# Side-chain swaps in a minibinder against a Thermococci nuclease

The target is a nuclease from Thermococci, or possibly one domain of it.

Target sequence: MKTLVISVDRSREKRTIYALVEIDYNNLGELRKRGGWLKHIAELRKQEKRNYIAKFPKRFDSIKPLLKRVIVTPFFNEIKDEIMNLDKEIRVLIVDDAVLKKLKEYKSRKNVFKESVAKGRWEFRHVVLLTDNIAYISREIHEKNPNPNALKKELRKRGIL

Starting minibinder sequence: MTKAEILKLLNKLINEALDRGEKANPGGPLPDDIAAEGYALYKAYQAIEPIYLAERAARGEPQ

Predicted structure:
């Protein structure tokens, strides 16, 4: 039975981090209701961005129960492995344009959307923004201390994982 | 080696792989061979850490 929405985004500056968000398709409506505060972090001015990131964990508390899983990793193969493990359950797969190039098996599938397309669609906009935010915040943490185990520990401390 | 020492070593090797990957392809994805190395080490860490933490909990030590 295909019930899952998988959203994958990549954030890069000095380092690259991938984020994967897994949510039941039927929870997208509630995510839209609770996620009205979600913004594209890269478009924010420096002071707004800092404030937004600081408040993100508290605001994320209401969204977190809607999600089945969040994965953050510097390793593309972890993302690929999880998509392949869930393949039969994926109703919608939303992937960053660069990530899709590395997922050759998925490029022609009807249920796969480029992130650049999905972010303009009302039904997917909020899961795309959420994944963008998690990837962005995680990349900033990772760049200060480049270790995936330290990254997971810090994200858990903030309540994001 | 103790599990604590193994986890510390794995993190050191992961850090070294990530640093090599960054130098080889700044800002971009890790080169395939470096990514495979780092991911294998990371999976080993993920397999050992819960066992180590459970052992610490059984001894009454903080998580």
């Amino acid at each position: 039975m295909k019930t899952l929405v998988i959203s994958v985004d990549r954030s890069r500056e000095k380092r690259t981090i991938y984020a994967l968000v897994e949510i039941d398709y039927n929870n997208l409506g509630e995510l839209r209701k609770r996620g009205g505060w979600l913004k594209h972090i890269a478009e924010l001015r420096k002071q707004e961005k800092r404030n937004y990131i600081a408040k993100f964990p508290k605001r994320f508390d209401s969204i977190k129960p809607l999600l089945k899983r969040v994965i953050v990793t510097p390793f593309f193969n972890e993302i690929k492995d999880e998509i392949m493990n869930l393949d039969k359950e994926i109703r919608v797969l939303i992937v960053d344009d660069a990530v899709l190039k590395k997922l050759k098996e998925y490029k022609s599938r009807k249920n796969v959307f480029k992130e650049s397309v999905a972010k303009g669609r009302w039904e997917f906009r909020h899961v795309v923004l959420l994944t963008d935010n998690i990837a962005y915040i995680s990349r900033e943490i990772h760049e200060k201390n480049p270790n995936p185990n330290a990254l997971k520990k810090e994200l858990r401390k903030r309540g994001i994982l | 080696m103790t599990k604590a020492e193994i986890l510390k070593l794995l993190n050191k090797l992961i850090n070294e792989a990530l640093d090599r990957g960054e130098k080889a392809n700044p800002g971009g994805p890790l080169p395939d061979d470096i990514a495979a190395e780092g991911y294998a080490l990371y999976k080993a860490y993920q397999a050992i850490e819960p066992i180590y933490l459970a052992e610490r909990a059984a001894r009454g030590e903080p998580q």

Nothing here has been measured in the laboratory: every structure and every effect on binding is a model's prediction.

## 1. Position 19

Asp19, in the binder's first helix, forms a salt bridge with the target's Arg15. What does glutamate in place of Asp19 do?

The variant is predicted to bind about as well as the starting design, which remains the parent, the design on which swaps are made. Glu19 keeps the salt bridge, though the backbone of binder Leu18 loses its hydrogen bond to Arg15. Keeping the charge appears to matter more than side-chain length.

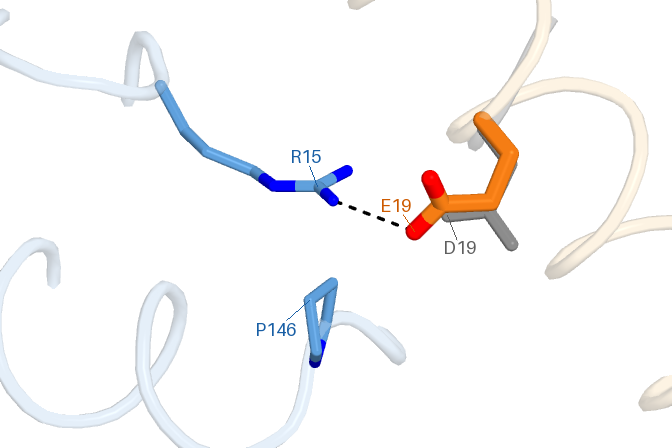
Glutamate (orange) in place of the binder's Asp19 (gray), with the target's Arg15 and Pro146 in blue. These views use one predicted model apiece and draw its polar contacts as dashes; some don't hold up in repeat predictions, and the text doesn't count them.

## 2. Positions 18 and 22

In the binder's first helix, Leu18 rests against target Pro74 and Phe75 and hydrogen-bonds through its backbone to target Arg15, which binder Glu22 also touches. How does a variant fare with valine in place of Leu18 and lysine in place of Glu22?

It is predicted to bind far worse than the parent and cannot be placed reliably on the target. Valine may be too short to reach the hydrophobic patch, and lysine may repel Arg15, but their effects cannot be separated.

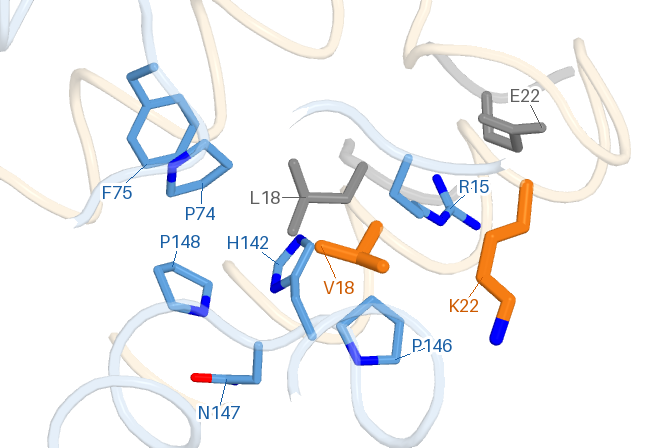
Valine in place of Leu18 and lysine in place of Glu22, with target Arg15, Pro74 and Phe75.

## 3. Position 46

Gln46, in the binder's second helix, only grazes target Glu78 and Lys152. What follows from aspartate in place of Gln46?

This swap is expected to hurt badly, and no dependable bound arrangement emerges. Glutamine's faint contacts do not explain so large an effect, although a new negative charge near Glu78 could be repulsive.

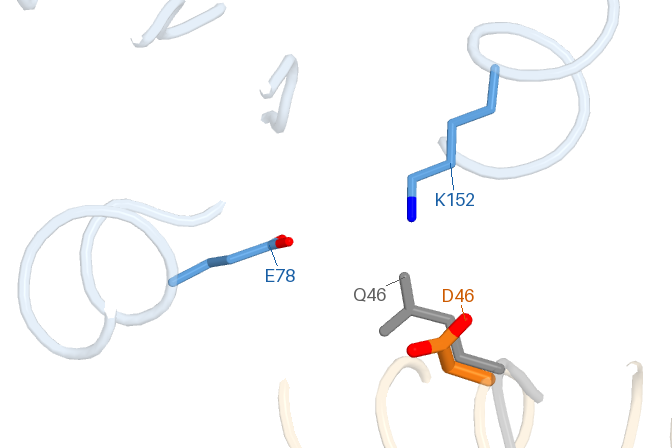
Aspartate in place of Gln46, with target Glu78 and Lys152.

## 4. Positions 18 and 19

Binder Leu18 lies against target Pro74 and Phe75, while its backbone and the neighboring Asp19 hold target Arg15. What happens with valine in place of Leu18 and histidine in place of Asp19?

The result is a much poorer predicted binder than the parent, with no trustworthy placement. Histidine lacks the negative charge for a salt bridge, and valine offers less hydrophobic reach. Either or both could be responsible.

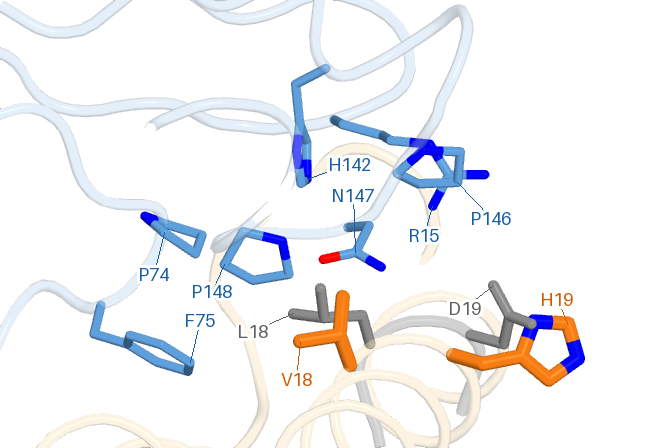
Valine in place of Leu18 and histidine in place of Asp19, with target Arg15, Pro74 and Phe75.

## 5. Positions 28 and 39

Gly28, in the binder's loop, makes a backbone hydrogen bond to target Thr16. Tyr39, in its second helix, lies across target Phe75, Asn77 and Glu78 and hydrogen-bonds to Asp81. What comes of tryptophan in place of Gly28 and arginine in place of Tyr39?

The pair is computed to be highly unfavorable, leaving the geometry of the complex uncertain. Tryptophan might distort a loop that relies on glycine's flexibility, and arginine might substitute poorly for an aromatic ring. Neither swap can be singled out.

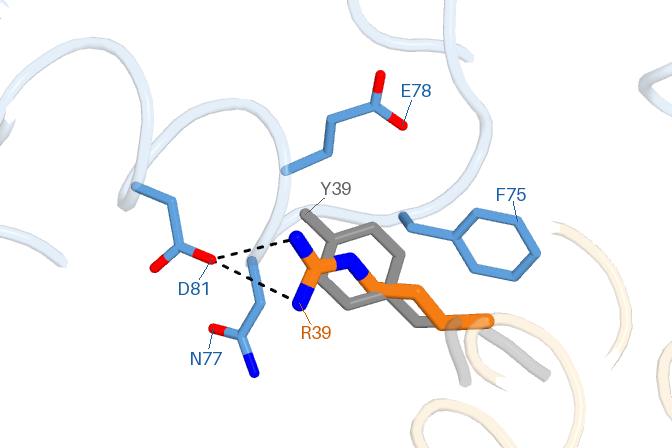
Arginine in place of Tyr39, with target Phe75, Asn77, Glu78 and Asp81.

## 6. Positions 22 and 42

Binder Glu22 touches target Arg15, and Tyr42, in the binder's second helix, nestles among target Phe75, Pro148, Asn149 and Lys152. What is the effect of lysine in place of Glu22 and histidine in place of Tyr42?

This variant is predicted to bind worse than the parent. Lys22 still touches Arg15, bringing two positive charges together. His42 keeps Phe75 and Pro148 and gains a hydrogen bond to target Glu78, but gives up Asn149 and Lys152. Elsewhere, binder Asn11 settles against target Asn147, and binder Gly27 loses its backbone hydrogen bond to target Thr16. Repulsion and the smaller ring may both contribute.

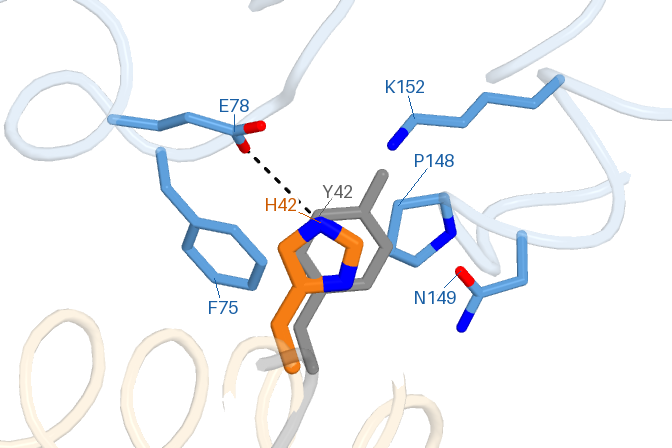
Histidine in place of Tyr42, with target Phe75, Glu78, Pro148, Asn149 and Lys152.

## 7. Position 42

Binder Tyr42 contacts target Phe75, Pro148, Asn149 and Lys152. What does phenylalanine in place of Tyr42, which removes only the hydroxyl, do?

The swap is computed to be roughly neutral, and the parent stays. Phe42 meets the same target residues, suggesting that the ring does most of the work here.

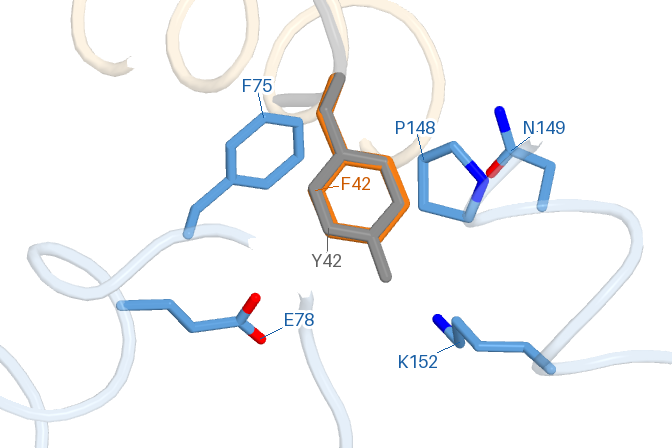
Phenylalanine in place of Tyr42, with target Phe75, Pro148, Asn149 and Lys152.

## 8. Position 19

Binder Asp19 pairs its charge with target Arg15. How does glutamine in place of Asp19 compare?

It is expected to hurt greatly, and the binder's position on the target becomes uncertain. Glutamine is nearly the same shape as the glutamate tolerated in variant 1, so the missing negative charge is the likely cause.

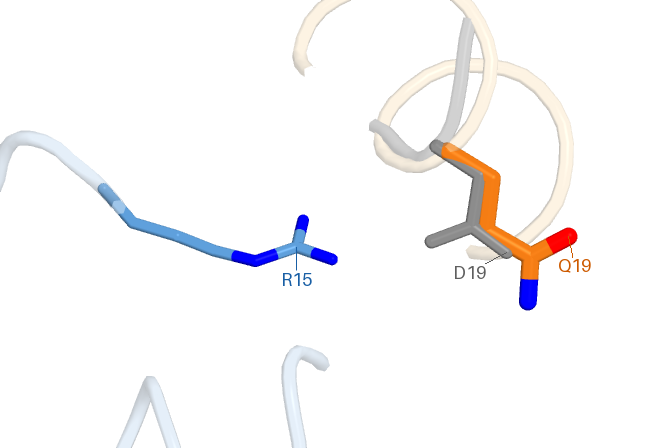
Glutamine in place of Asp19, with target Arg15.

## 9. Position 45

Tyr45, in the binder's second helix, leans on target Asn149. What happens with serine in place of Tyr45?

The variant is predicted to bind about as well as the parent and is not carried forward. Ser45 hydrogen-bonds to Asn149, which may make up for the lost ring contact.

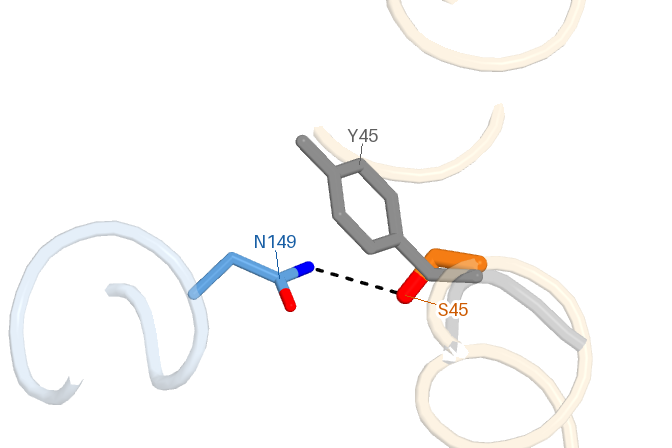
Serine in place of Tyr45, with target Asn149.

## 10. Position 45

The parent still has Tyr45 against target Asn149. What about leucine in place of Tyr45?

This gives a far poorer predicted binder, with no well-defined complex. Tyrosine and serine both carry a hydroxyl, so a purely nonpolar side chain may be a poor neighbor for the amide of Asn149. Without a reliable structure, that reading is tentative.

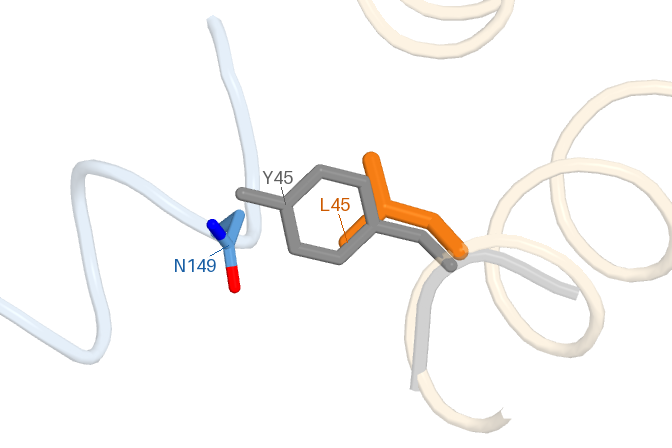
Leucine in place of Tyr45, with target Asn149.

## 11. Position 14

Ile14, in the binder's first helix, sits against target Pro148. How does methionine in place of Ile14 fare?

The swap is computed to be strongly unfavorable, and no convincing binding mode appears. Both residues are hydrophobic, so shape is the probable issue: long, flexible methionine may not reproduce the compact fit of branched isoleucine.

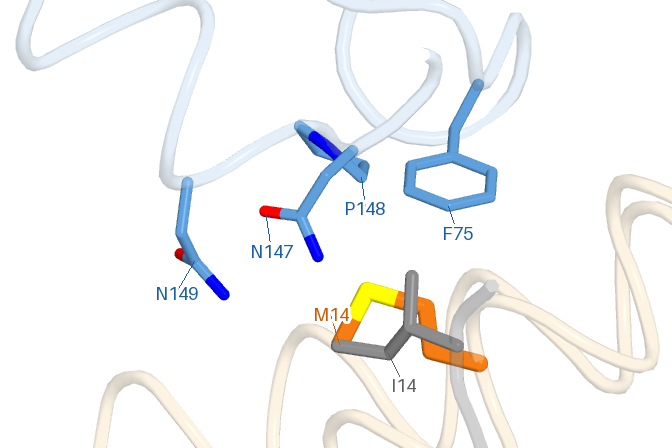
Methionine in place of Ile14, with target Phe75, Asn147, Pro148 and Asn149.

## 12. Position 46

Binder Gln46 makes only glancing contact with target Glu78 and Lys152. What does tryptophan in place of Gln46 bring?

The variant is predicted to bind much worse, and its contacts are too uncertain to read. One possibility is that a bulky, mostly nonpolar ring fits badly beside these charged side chains.

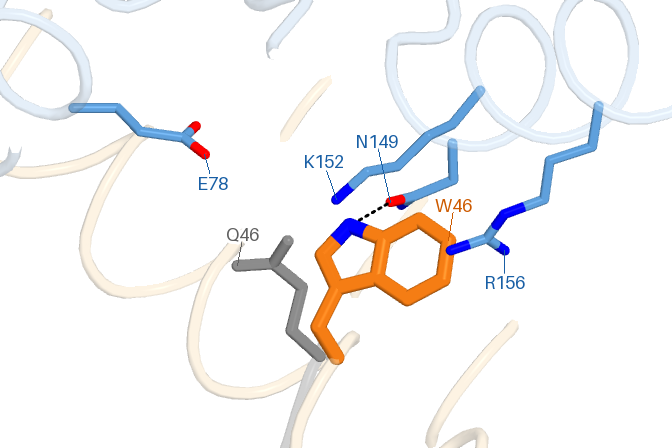
Tryptophan in place of Gln46, with target Glu78, Asn149, Lys152 and Arg156.

## 13. Position 22

Binder Glu22 lies alongside target Arg15 without forming a salt bridge. What is the effect of glutamine in place of Glu22?

The swap is expected to help, and this variant becomes the parent. Gln22 stays against Arg15 and adds a hydrogen bond to the backbone of target Lys14, while binder Leu18 loses its backbone bond to Arg15. An amide can donate a hydrogen bond where a carboxylate cannot, which may explain the gain, though simply shedding the charge could also matter.

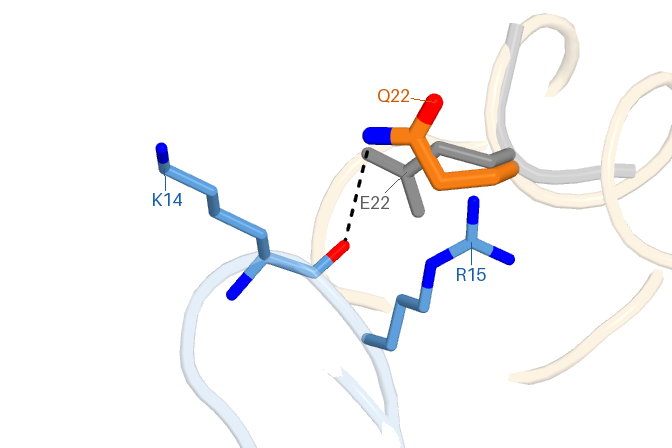
Glutamine in place of Glu22, with target Lys14 and Arg15.

## 14. Positions 22 and 35

Binder Gln22 touches target Arg15 and bonds to the backbone of Lys14. Ala35, in the binder's second helix, scarcely reaches target Phe75. What follows from alanine in place of Gln22 and aspartate in place of Ala35?

The variant is a far better predicted binder and becomes the parent, carrying both swaps forward. Asp35 fits against target Phe75, Phe76 and Asn77, hydrogen-bonding to the backbone of Phe76 and Asn77 and to the Asn77 side chain. Ala22 keeps the Arg15 contact but drops the bond to Lys14. Binder Leu18 regains its backbone bond to Arg15, and binder Tyr39 now also rests against target Asp81.

A carboxylate is well suited to accepting hydrogen bonds from backbone NH groups, so Asp35 offers a plausible explanation. Neither swap is tried alone, however, and the credit belongs to the pair.

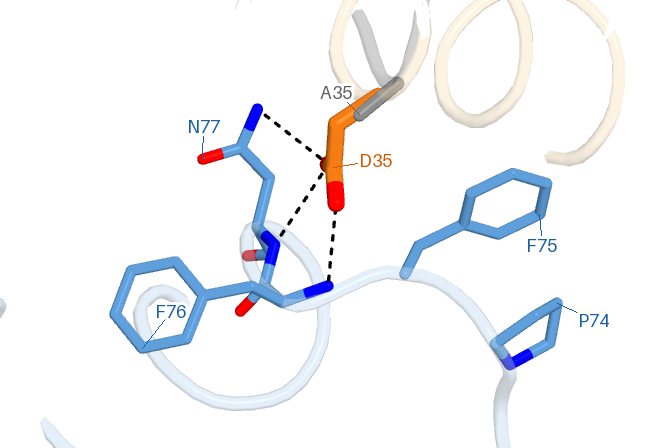
Aspartate in place of Ala35, with target Pro74, Phe75, Phe76 and Asn77.

## 15. Positions 38 and 45

In the binder's second helix, Gly38 just brushes target Phe75, and Tyr45 leans on target Asn149. What happens with asparagine in place of Gly38 and serine in place of Tyr45?

Together they are computed to be very unfavorable. Asn38 presses against Phe75, binder Leu18 loses its contact with that ring, and Ser45 hardly reaches Asn149. Serine is tolerated in variant 9, so crowding by Asn38 is the likelier cause, although that comparison involves a different parent.

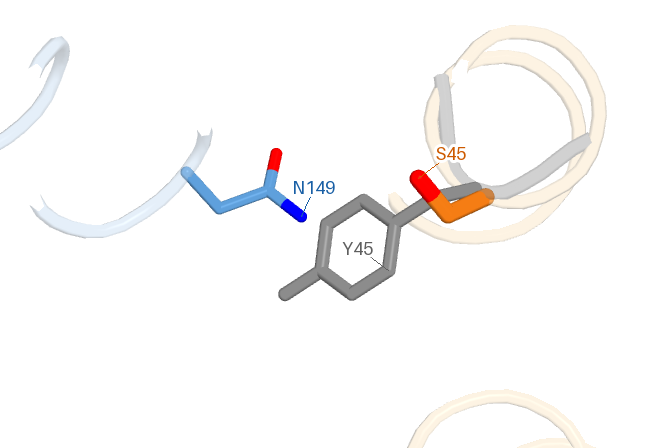
Serine in place of Tyr45, with target Asn149.

## 16. Positions 19 and 35

Binder Asp19 forms the salt bridge to target Arg15, while binder Asp35 touches target Phe75 and hydrogen-bonds to Phe76 and Asn77. How does a variant fare with tyrosine in place of Asp19 and methionine in place of Asp35?

It is predicted to bind far worse than the parent. Tyr19 only skims Arg15, and Met35 retains just the Phe75 contact. Binder Leu18 picks up target Pro148, while binder Tyr39 no longer rests against target Asp81. Losing the salt bridge and the hydrogen bonds probably explains the drop, in unknown shares.

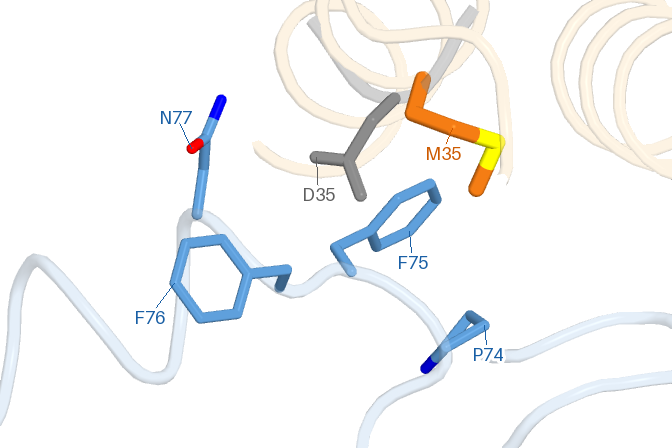
Methionine in place of Asp35, with target Pro74, Phe75, Phe76 and Asn77.

## 17. Positions 19 and 52

Binder Asp19 pairs with target Arg15, whereas Tyr52, in the binder's second helix, has no lasting contact with the target. What comes of glutamate in place of Asp19 and aspartate in place of Tyr52?

The swaps are expected to make little difference, and the parent is kept. Glu19 preserves the salt bridge, binder Leu18 again loses its backbone bond to Arg15, and Asp52 finds no steady partner. Position 52 seems to lie outside the interface.

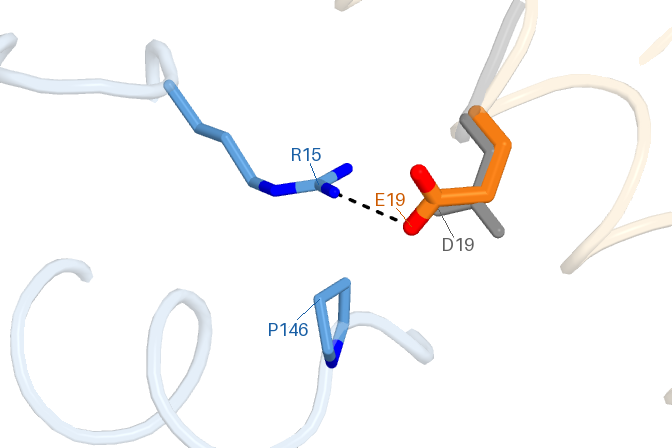
Glutamate in place of Asp19, with target Arg15 and Pro146.

## 18. Positions 19 and 46

Binder Asp19 holds target Arg15, and binder Gln46 lightly touches target Glu78 and Lys152. What is the effect of glutamate in place of Asp19 and arginine in place of Gln46?

This variant is predicted to bind about as well as the parent, which stays in place. Glu19 keeps its salt bridge, and the backbone bond from binder Leu18 to Arg15 is lost. Arg46 forms a salt bridge with Glu78 but also approaches the positive Lys152, so attraction and repulsion may cancel.

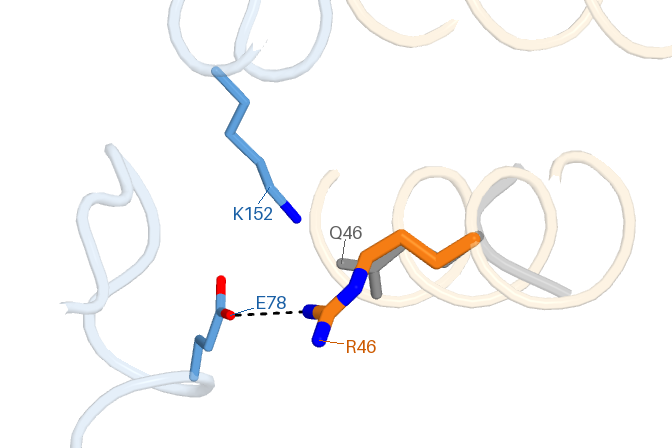
Arginine in place of Gln46, with target Glu78 and Lys152.

## What this target wants from a binder

The best predicted binder overall is variant 14. With alanine in place of Glu22 and aspartate in place of Ala35, it is predicted to bind far better than the starting design, and its interface is modelled with confidence.

Final minibinder sequence: MTKAEILKLLNKLINEALDRGAKANPGGPLPDDIDAEGYALYKAYQAIEPIYLAERAARGEPQ

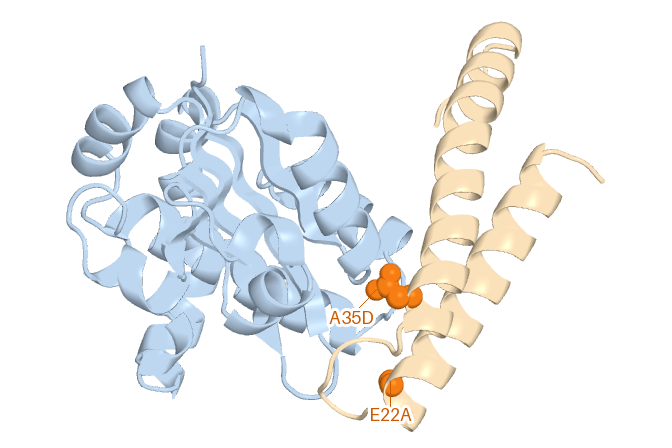
The whole final complex, with the target pale blue, the binder pale orange, and the changed side chains, Ala22 and Asp35, as orange spheres.

The predictions favor close hydrophobic cover over target Pro74, Phe75 and Pro148, supplied by binder Ile14, Leu18, Leu30, Tyr39 and Tyr42. Position 14 prefers isoleucine to methionine, and position 42 accepts tyrosine or phenylalanine. Leu18, Gly28, Gly38 and Tyr39 look worth keeping, though the evidence comes only from paired swaps.

Around that patch, they favor a negative charge at binder position 19, either aspartate or glutamate, facing target Arg15. They also favor aspartate at 35, bonding to target Phe76 and Asn77, together with alanine at 22, where uncharged glutamine likewise does better than glutamate.

Other modelled contacts go unprobed by any swap. Binder Asn11 and Asn15 hydrogen-bond to target Asn147, the backbone of binder Gly27 bonds to target Arg12, Lys14 and Thr16, and in the final design binder Asp32 forms a salt bridge with target Lys102.

On the binder, the predictions argue against an uncharged residue at 19, leucine at 45 (where tyrosine or, in the starting design, serine serves), and probably lysine at 22. Position 46 takes glutamine or arginine, but aspartate and tryptophan are best avoided: even at this lightly contacting position, each is expected to hurt binding severely.